Nanobody substitutions against Arp2/3 complex subunit 5

The target is actin-related protein 2/3 complex subunit 5 from Triparma, or possibly one domain of it. The Arp2/3 complex nucleates branched actin filaments.

Target sequence: MSSEEEISAAVNARKGKVAGMLSGDKTSALRVALTDPPVTSKNPDTKAINCNTVGDVITAVGESDIDSVIEKLEMAECDILMKYIYKLLGDTSHSDKSGVMLKWHAKLLKKTGMGSIVRSMTDRKTV

The binder is a 113-residue nanobody, which starts as: EVQLVESGGGVVQPGGSLRLSCVASRITSSMPIMAWYRQTPGNQRDWLATIIKSGASTYADSVKGRFTVSRDNAKNTVYLQMNSLRPEDTALYYCRDEWDGYWGQGTLVTVSS

In silico complex, binder last:
Amino acid sequence: MSSEEEISAAVNARKGKVAGMLSGDKTSALRVALTDPPVTSKNPDTKAINCNTVGDVITAVGESDIDSVIEKLEMAECDILMKYIYKLLGDTSHSDKSGVMLKWHAKLLKKTGMGSIVRSMTDRKTV
Amino acid sequence: EVQLVESGGGVVQPGGSLRLSCVASRITSSMPIMAWYRQTPGNQRDWLATIIKSGASTYADSVKGRFTVSRDNAKNTVYLQMNSLRPEDTALYYCRDEWDGYWGQGTLVTVSS
């Protein structure tokens, strides 16, 4: 239903909002970054902006805080985050941050456990 | 579409070792993210390890220190070295292309005396 222009505007607005939140509550910043992912966009650049926004939050969270952030996420948010983690891990332009992404990957799977494989098999929307 | 074939499963005594292989064919990407899972009857598949193209890897707590994932990019192959095997490691072992979501057929590992 949303036009490509509307999706792009929402993604850029979210980037700006998240950037302003990074000095504060990073859990809230992450939840904002995971809101309304641009799954229907046909523009890879628009999708990449939101992926990088998620990456900015992920890398801003200290390692000792990752578990507490994940604990506060809803399962649907965890599934969206896992899609972003995979996209970030697969992108060679983020290779220097792969260690952080792998830590998030492992800790996220610990929470999402038995259900995460089934949910990823049935949800084909790409971020 | 990627086709994944696991091999190397078999019967081994507790404390033994096995090395599993996952050979990929019909590759449309460089397999940037590959993973190993296992499944016991009546249960969901459990994640074990993930490896990215550079060789960087991470592990589930249940296998950390005993299992090692590695890859040979020239052969499009991912390996799982399993040491200090226990009866509870008995399972069907799968590799998965995390990037495209394809599964292999699985290889059976049985750990029994």

The site is a mostly helical surface running from about Y86 to M121 of the target. Numbering is sequential along each chain, with no antibody scheme. All structures and binding outcomes here are computed, and none is measured.

At the start, the nanobody's CDR loops gather around target Y86, L89, G90, L102 and H105. Its framework also takes part: W47 lies against target H105, A106 and L109, D61 forms a salt bridge with target K110, and Y37 and W103 meet target I117 and M121, respectively. Each candidate makes one or more substitutions in the working design, meaning the best so far, and is compared with it.

1. P32V, in CDR1, ranks about the same as the starting design. Valine rests against target G90 just as proline does, so the rigid proline ring seems dispensable here. With nothing gained, the working design keeps P32.

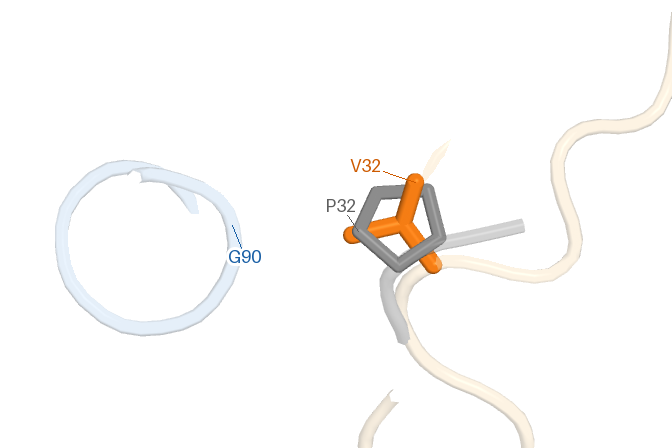
P32V beside target G90, with the old side chain in gray, the new one in orange and target residues in blue. Throughout, dashed lines are the polar contacts of just the one model drawn; some don't hold up in repeat predictions, and the text doesn't count them.

2. With I33V, also in CDR1, predicted binding is weaker. Isoleucine sits against target Y86, L89 and G90, while the valine candidate cannot be placed on the target with confidence. Valine is just one carbon smaller, which suggests that this hydrophobic patch needs the full reach of isoleucine. I33 stays.

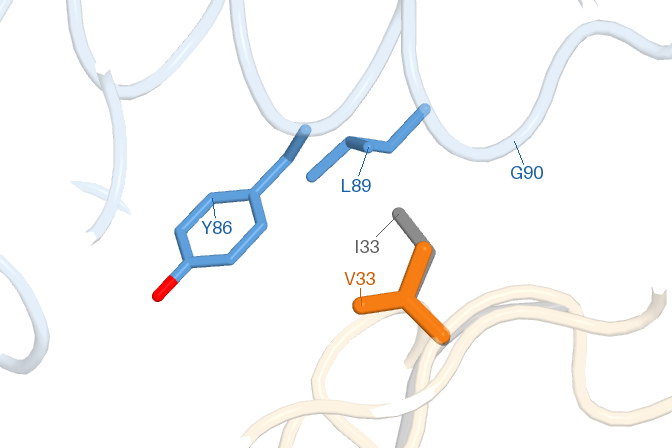
I33V with target Y86, L89 and G90.

3. K53Y and S54N in CDR2, together with D100K in CDR3, make a candidate that ranks far better. None of the old residues holds a consistent contact with the target. Y53 now lies along target G90, D91, T92 and S95 and hydrogen bonds to the D91 backbone, while N54 hydrogen bonds to target S98. Position 100 still has no lasting contact. The new CDR2 interactions are a plausible source of the gain, but this candidate cannot divide the credit among its substitutions. All three enter the working design.

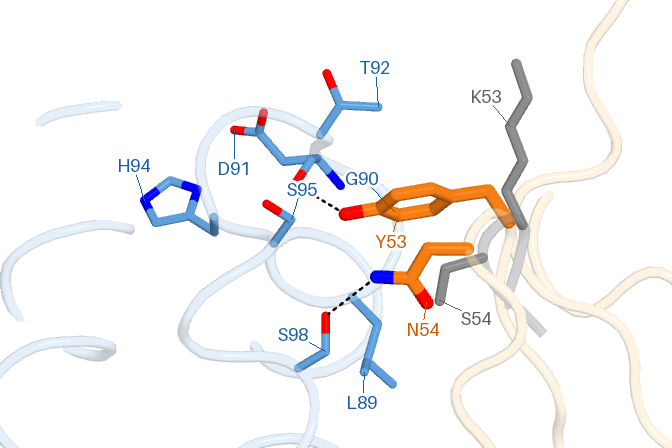
K53Y and S54N with target residues including G90, D91, T92, S95 and S98.

4. E98D, in CDR3, is computed to be favorable and is carried forward. Both acids touch target Y86 and hydrogen bond to it, so the contacts alone do not explain the difference. Aspartate is shorter by a methylene, and it may hold its carboxylate near the tyrosine with less flexibility to give up.

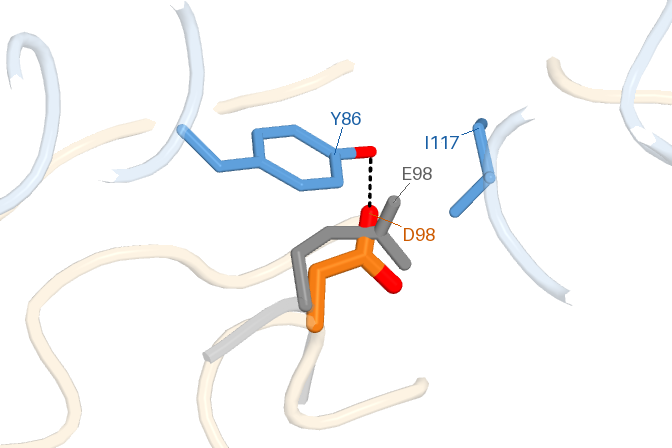
E98D with target Y86 and I117.

5. The P32K candidate is more likely to bind, by the model, and becomes the working design. Lysine touches target G90, as proline does, and picks up no salt bridge or hydrogen bond to the target. The contacts offer no reason for the improvement.

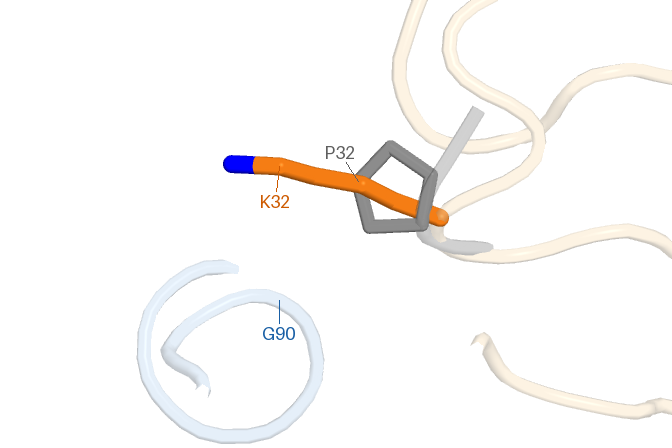
P32K next to target G90.

6. Y53K, a return to the starting residue, ranks far worse. Lysine keeps none of the tyrosine's hold on target G90, D91, T92 and S95, and the nanobody's I33 also loses touch with target G90. Because N54 and K100 are still present, this isolates Y53 as an important part of the working design, where it remains. An acidic neighbor such as target D91 apparently is not enough to anchor a lysine.

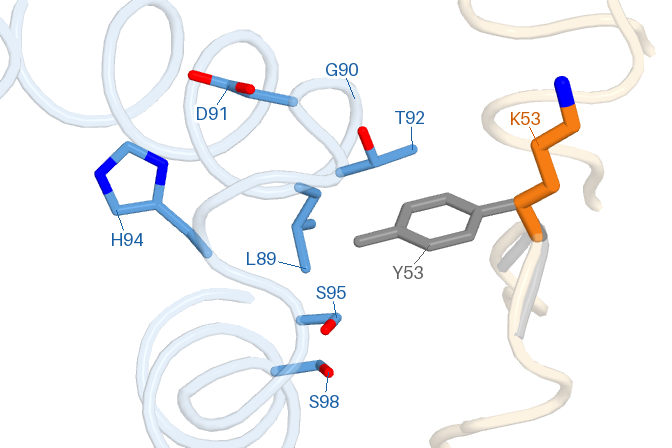
Y53K with the target stretch from L89 to S98, including D91 and T92.

7. For K32H, predicted binding is weaker. Histidine keeps the contact with target G90 and even adds a hydrogen bond to its backbone, but the nanobody's Y53 no longer rests against target D91. One reading is that the new bond comes at the expense of a more valuable fit next door. The working design retains K32.

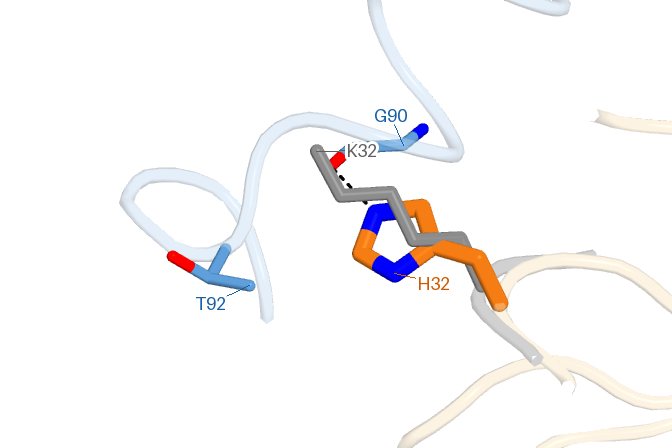
K32H with target G90 and T92.

8. N54Q is computed to be strongly unfavorable. Asparagine hydrogen bonds to target S98, whereas glutamine loses that bond and touches target S95. The neighboring Y53 gives up its contacts with target G90 and D91, including the backbone hydrogen bond, and a hydrogen bond gained between the nanobody's T50 and target H105 does not compensate. The amide is the same, so the extra length probably misplaces it and disturbs this part of CDR2. N54 is kept.

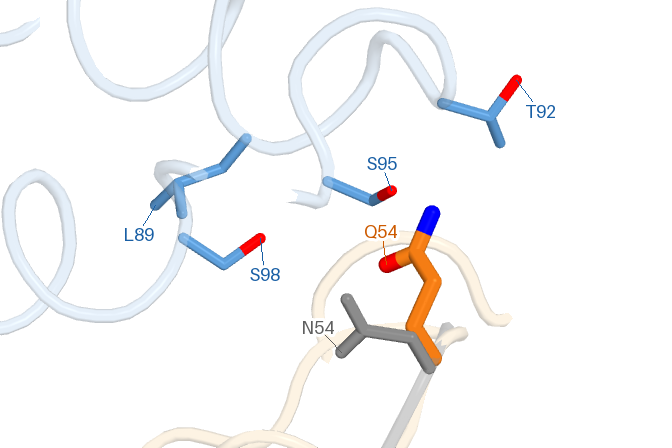
N54Q with target L89, T92, S95 and S98.

9. The Y53A candidate is far less likely to bind, by the model, and is dropped. Alanine has no persistent contact with the target G90 to S95 stretch that tyrosine covers, although the nanobody's Y37 gains one with target I117. Since a small neutral residue fares badly too, the trouble with lysine is unlikely to be only its charge. The missing tyrosine surface is the simpler explanation.

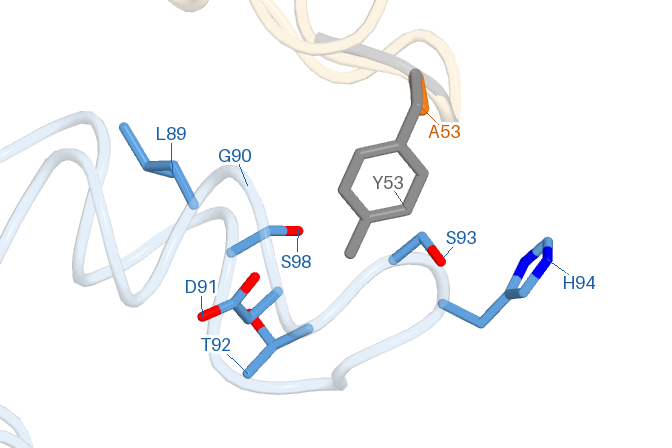
Y53A with target residues including G90, D91, T92 and S98.

10. Y53E also ranks far worse. Glutamate only grazes target G90 and T92, the hydrogen bond to the target D91 backbone is gone, and the nanobody's I33 loses its contact with target G90. A carboxylate offers neither a broad flat face nor, normally, a hydrogen bond donor, and it may be unwelcome near the acidic D91. Tyrosine stays.

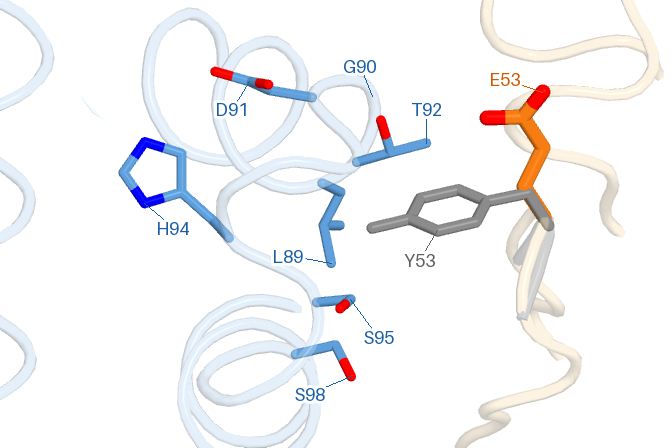
Y53E with target residues including G90, D91, T92 and S95.

11. Predicted binding is weaker with D98L. Leucine still touches target Y86 but cannot hydrogen bond to it as aspartate does. Elsewhere on the nanobody, W47 loses contact with target H105, T50 gains a hydrogen bond to that histidine, and Y37 meets target I117. Taken with the glutamate result, this suggests that position 98 suits a short polar group better than a hydrophobic one of similar shape. D98 remains.

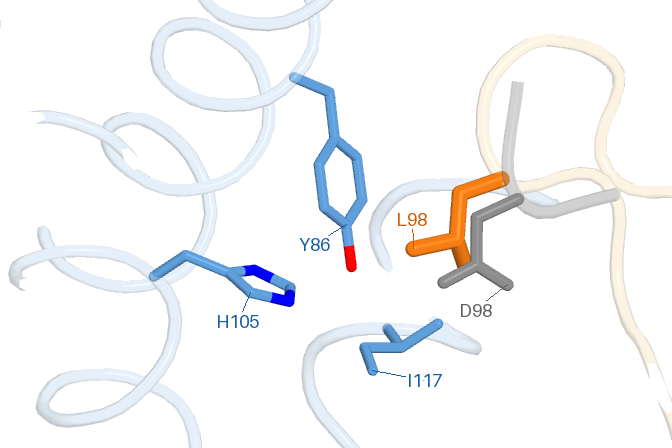
D98L with target Y86, H105 and I117.

12. Y53R is computed to be highly unfavorable and is set aside. Arginine is large, has a planar end and can donate hydrogen bonds, yet it settles on none of the target residues that tyrosine touches. Size and donors evidently do not suffice. The rigid aromatic ring may be what lets tyrosine lie along the target loop.

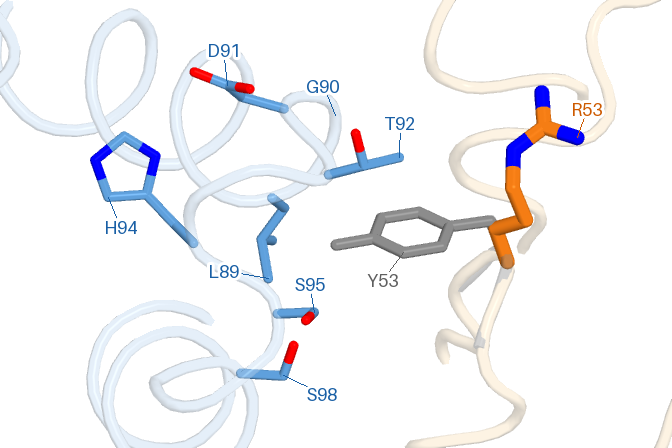
Y53R with the target loop around D91, T92, H94 and S95.

13. K32T leaves predicted binding essentially unchanged. Threonine touches target G90 just as lysine does. That a small neutral residue does about as well argues against positive charge as the reason for lysine's earlier gain. The working design continues with K32.

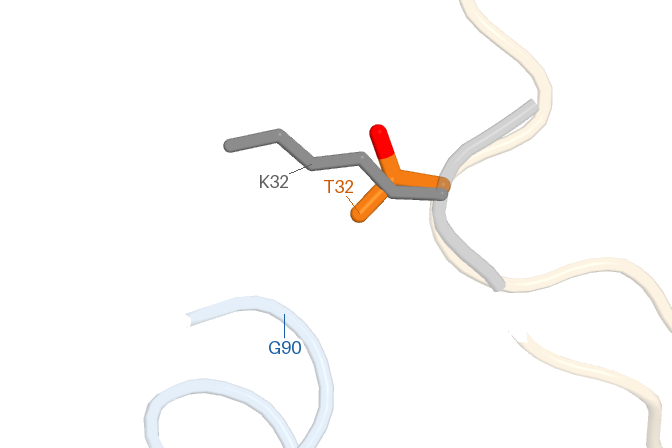
K32T beside target G90.

14. I33F ranks far worse. Where isoleucine fits against target Y86, L89 and G90, the phenylalanine candidate yields no reliable binding arrangement, so there are no new contacts to interpret. With both a smaller and a larger hydrophobic residue falling short, shape seems to matter here beyond hydrophobicity. I33 is retained.

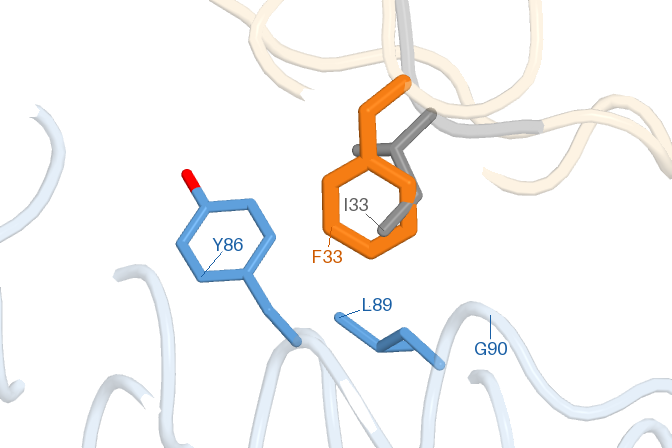
I33F with target Y86, L89 and G90.

15. T50V, in CDR2, is computed to be neutral and is not adopted. Valine has nearly the shape of threonine and leans on target H105 in the same way. The starting design's hydrogen bond from T50 to that histidine is already absent in the working design, which may be why removing the hydroxyl makes little difference.

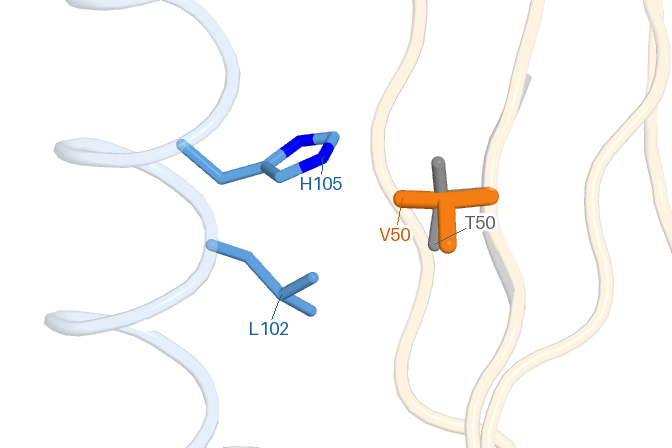
T50V with target L102 and H105.

16. With T58G, in CDR2, predicted binding is stronger, and the working design takes the glycine. Threonine sits against target L102, which glycine only brushes. The nanobody's T50 now contacts L102 in place of target H105, and its Y37 gains a contact with target I117. Removing the side chain may let the nanobody settle differently against the helices, though glycine's backbone freedom could also contribute.

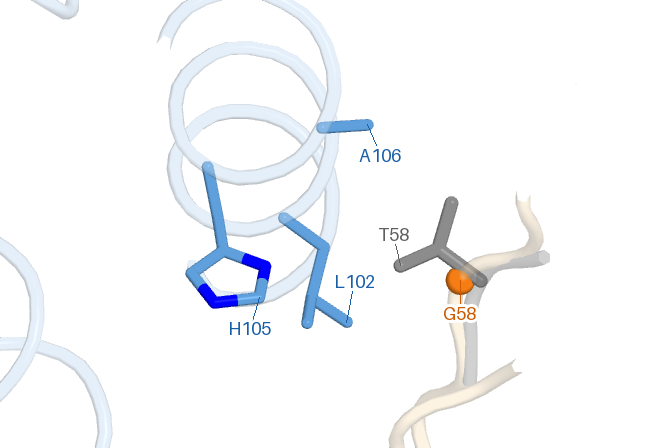
T58G with target L102, H105 and A106.

17. The candidate combining I33M, I52D and Y53D is far less likely to bind, by the model. In the working design, I33 meets target Y86, L89 and G90, I52 also meets L89, and Y53 covers the adjoining loop. After the substitutions, no dependable placement emerges. Acids beside target L89 and D91 look chemically unsuitable, but the loss cannot be assigned to any one change. None is kept.

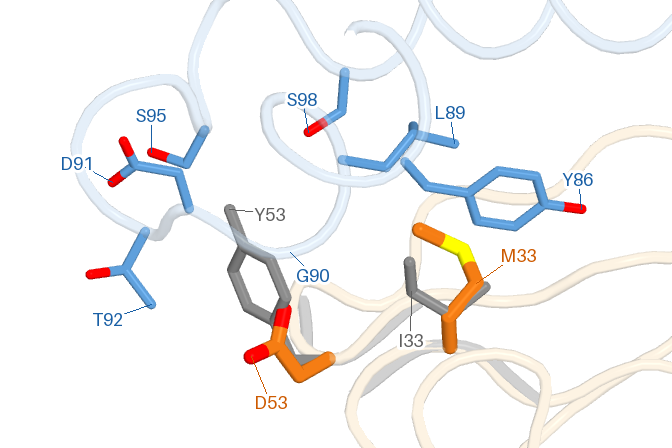
Y53D and I33M, with the candidate laid onto the earlier design's pose, near target Y86, L89, G90, D91 and T92.

18. I33W is computed to be very unfavorable. Tryptophan touches the same target residues as isoleucine, Y86, L89 and G90, but contacts vanish elsewhere: nanobody Y37 with target I117, R45 with target M114, and T50 with target L102. The bulky ring may prop the nanobody away from the rest of the site, consistent with a position that needs a particular size and shape. Isoleucine stays.

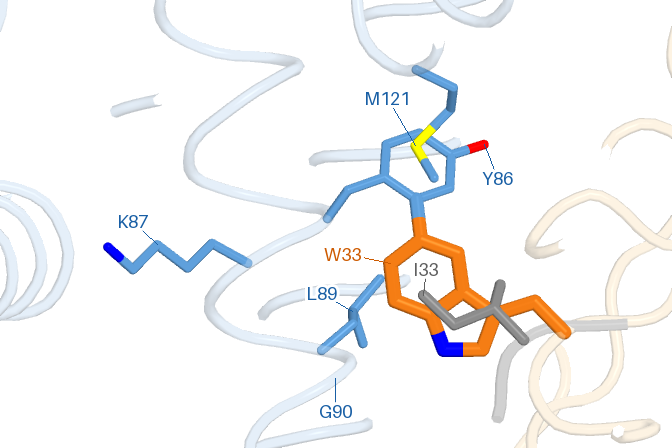
I33W with target Y86, K87, L89, G90 and M121.

19. Y53K, this time in the design carrying G58, ranks worse. Lysine again finds no stable partner in place of tyrosine's contacts with target G90, D91, T92 and S95, and the nanobody's R45 loses touch with target M114. The drop is less severe than before, but the preference for tyrosine holds in both backgrounds, and Y53 is kept.

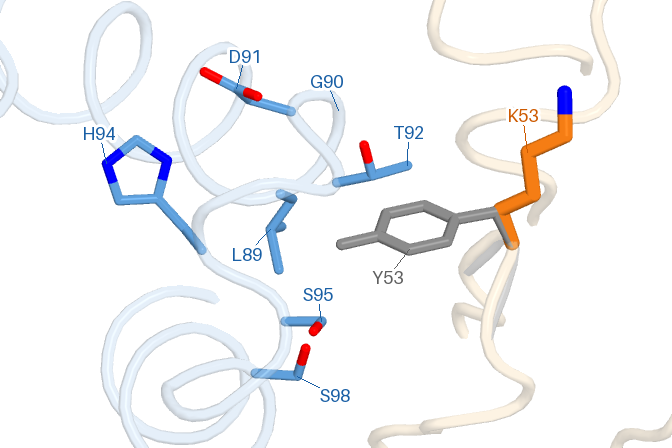
Y53K in the G58 background, with target residues including G90, D91, T92 and S95.

The best design overall is candidate 16, which carries P32K, K53Y, S54N, T58G, E98D and D100K. It ranks far better than the start, and its interface is predicted with confidence.

Final sequence: EVQLVESGGGVVQPGGSLRLSCVASRITSSMKIMAWYRQTPGNQRDWLATIIYNGASGYADSVKGRFTVSRDNAKNTVYLQMNSLRPEDTALYYCRDDWKGYWGQGTLVTVSS

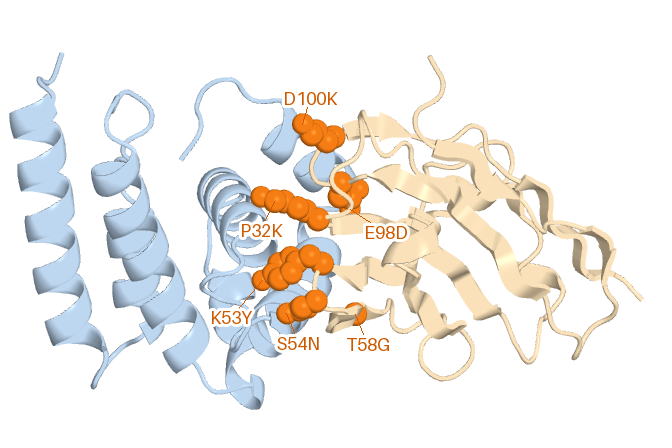
The whole final complex, with the target in pale blue, the nanobody in pale orange and the side chains that differ from the start as orange spheres.

For this target, the predictions favor a close fit around its Y86 to S98 stretch. On the nanobody, that means isoleucine at 33 against target Y86, L89 and G90, tyrosine at 53 along the target loop with a hydrogen bond to the D91 backbone, and asparagine at 54 reaching target S98. Position 98 does best with aspartate beside target Y86, although the final model shows that contact without the earlier hydrogen bond. Glycine is preferred to threonine at 58. There is more latitude at 32, where lysine and threonine are comparable, and at 50, where valine matches threonine. K100 is never tested alone.

The rest of the modelled interface is largely hydrophobic. Nanobody I52 meets target L89, W99 meets target K87 and G90, and W47 covers target H105, A106 and L109. Nanobody Y37, R45 and W103 gather on target M114, with Y37 also reaching I117, and D61 pairs with target K110. None of these positions is varied on its own, so their preferences remain open.

The predictions argue against shrinking position 33 or making it aromatic, replacing Y53 with alanine or a charged residue, lengthening N54, and putting leucine at 98 or histidine at 32. Throughout, they favor keeping the neighboring contacts intact over gaining an isolated hydrogen bond.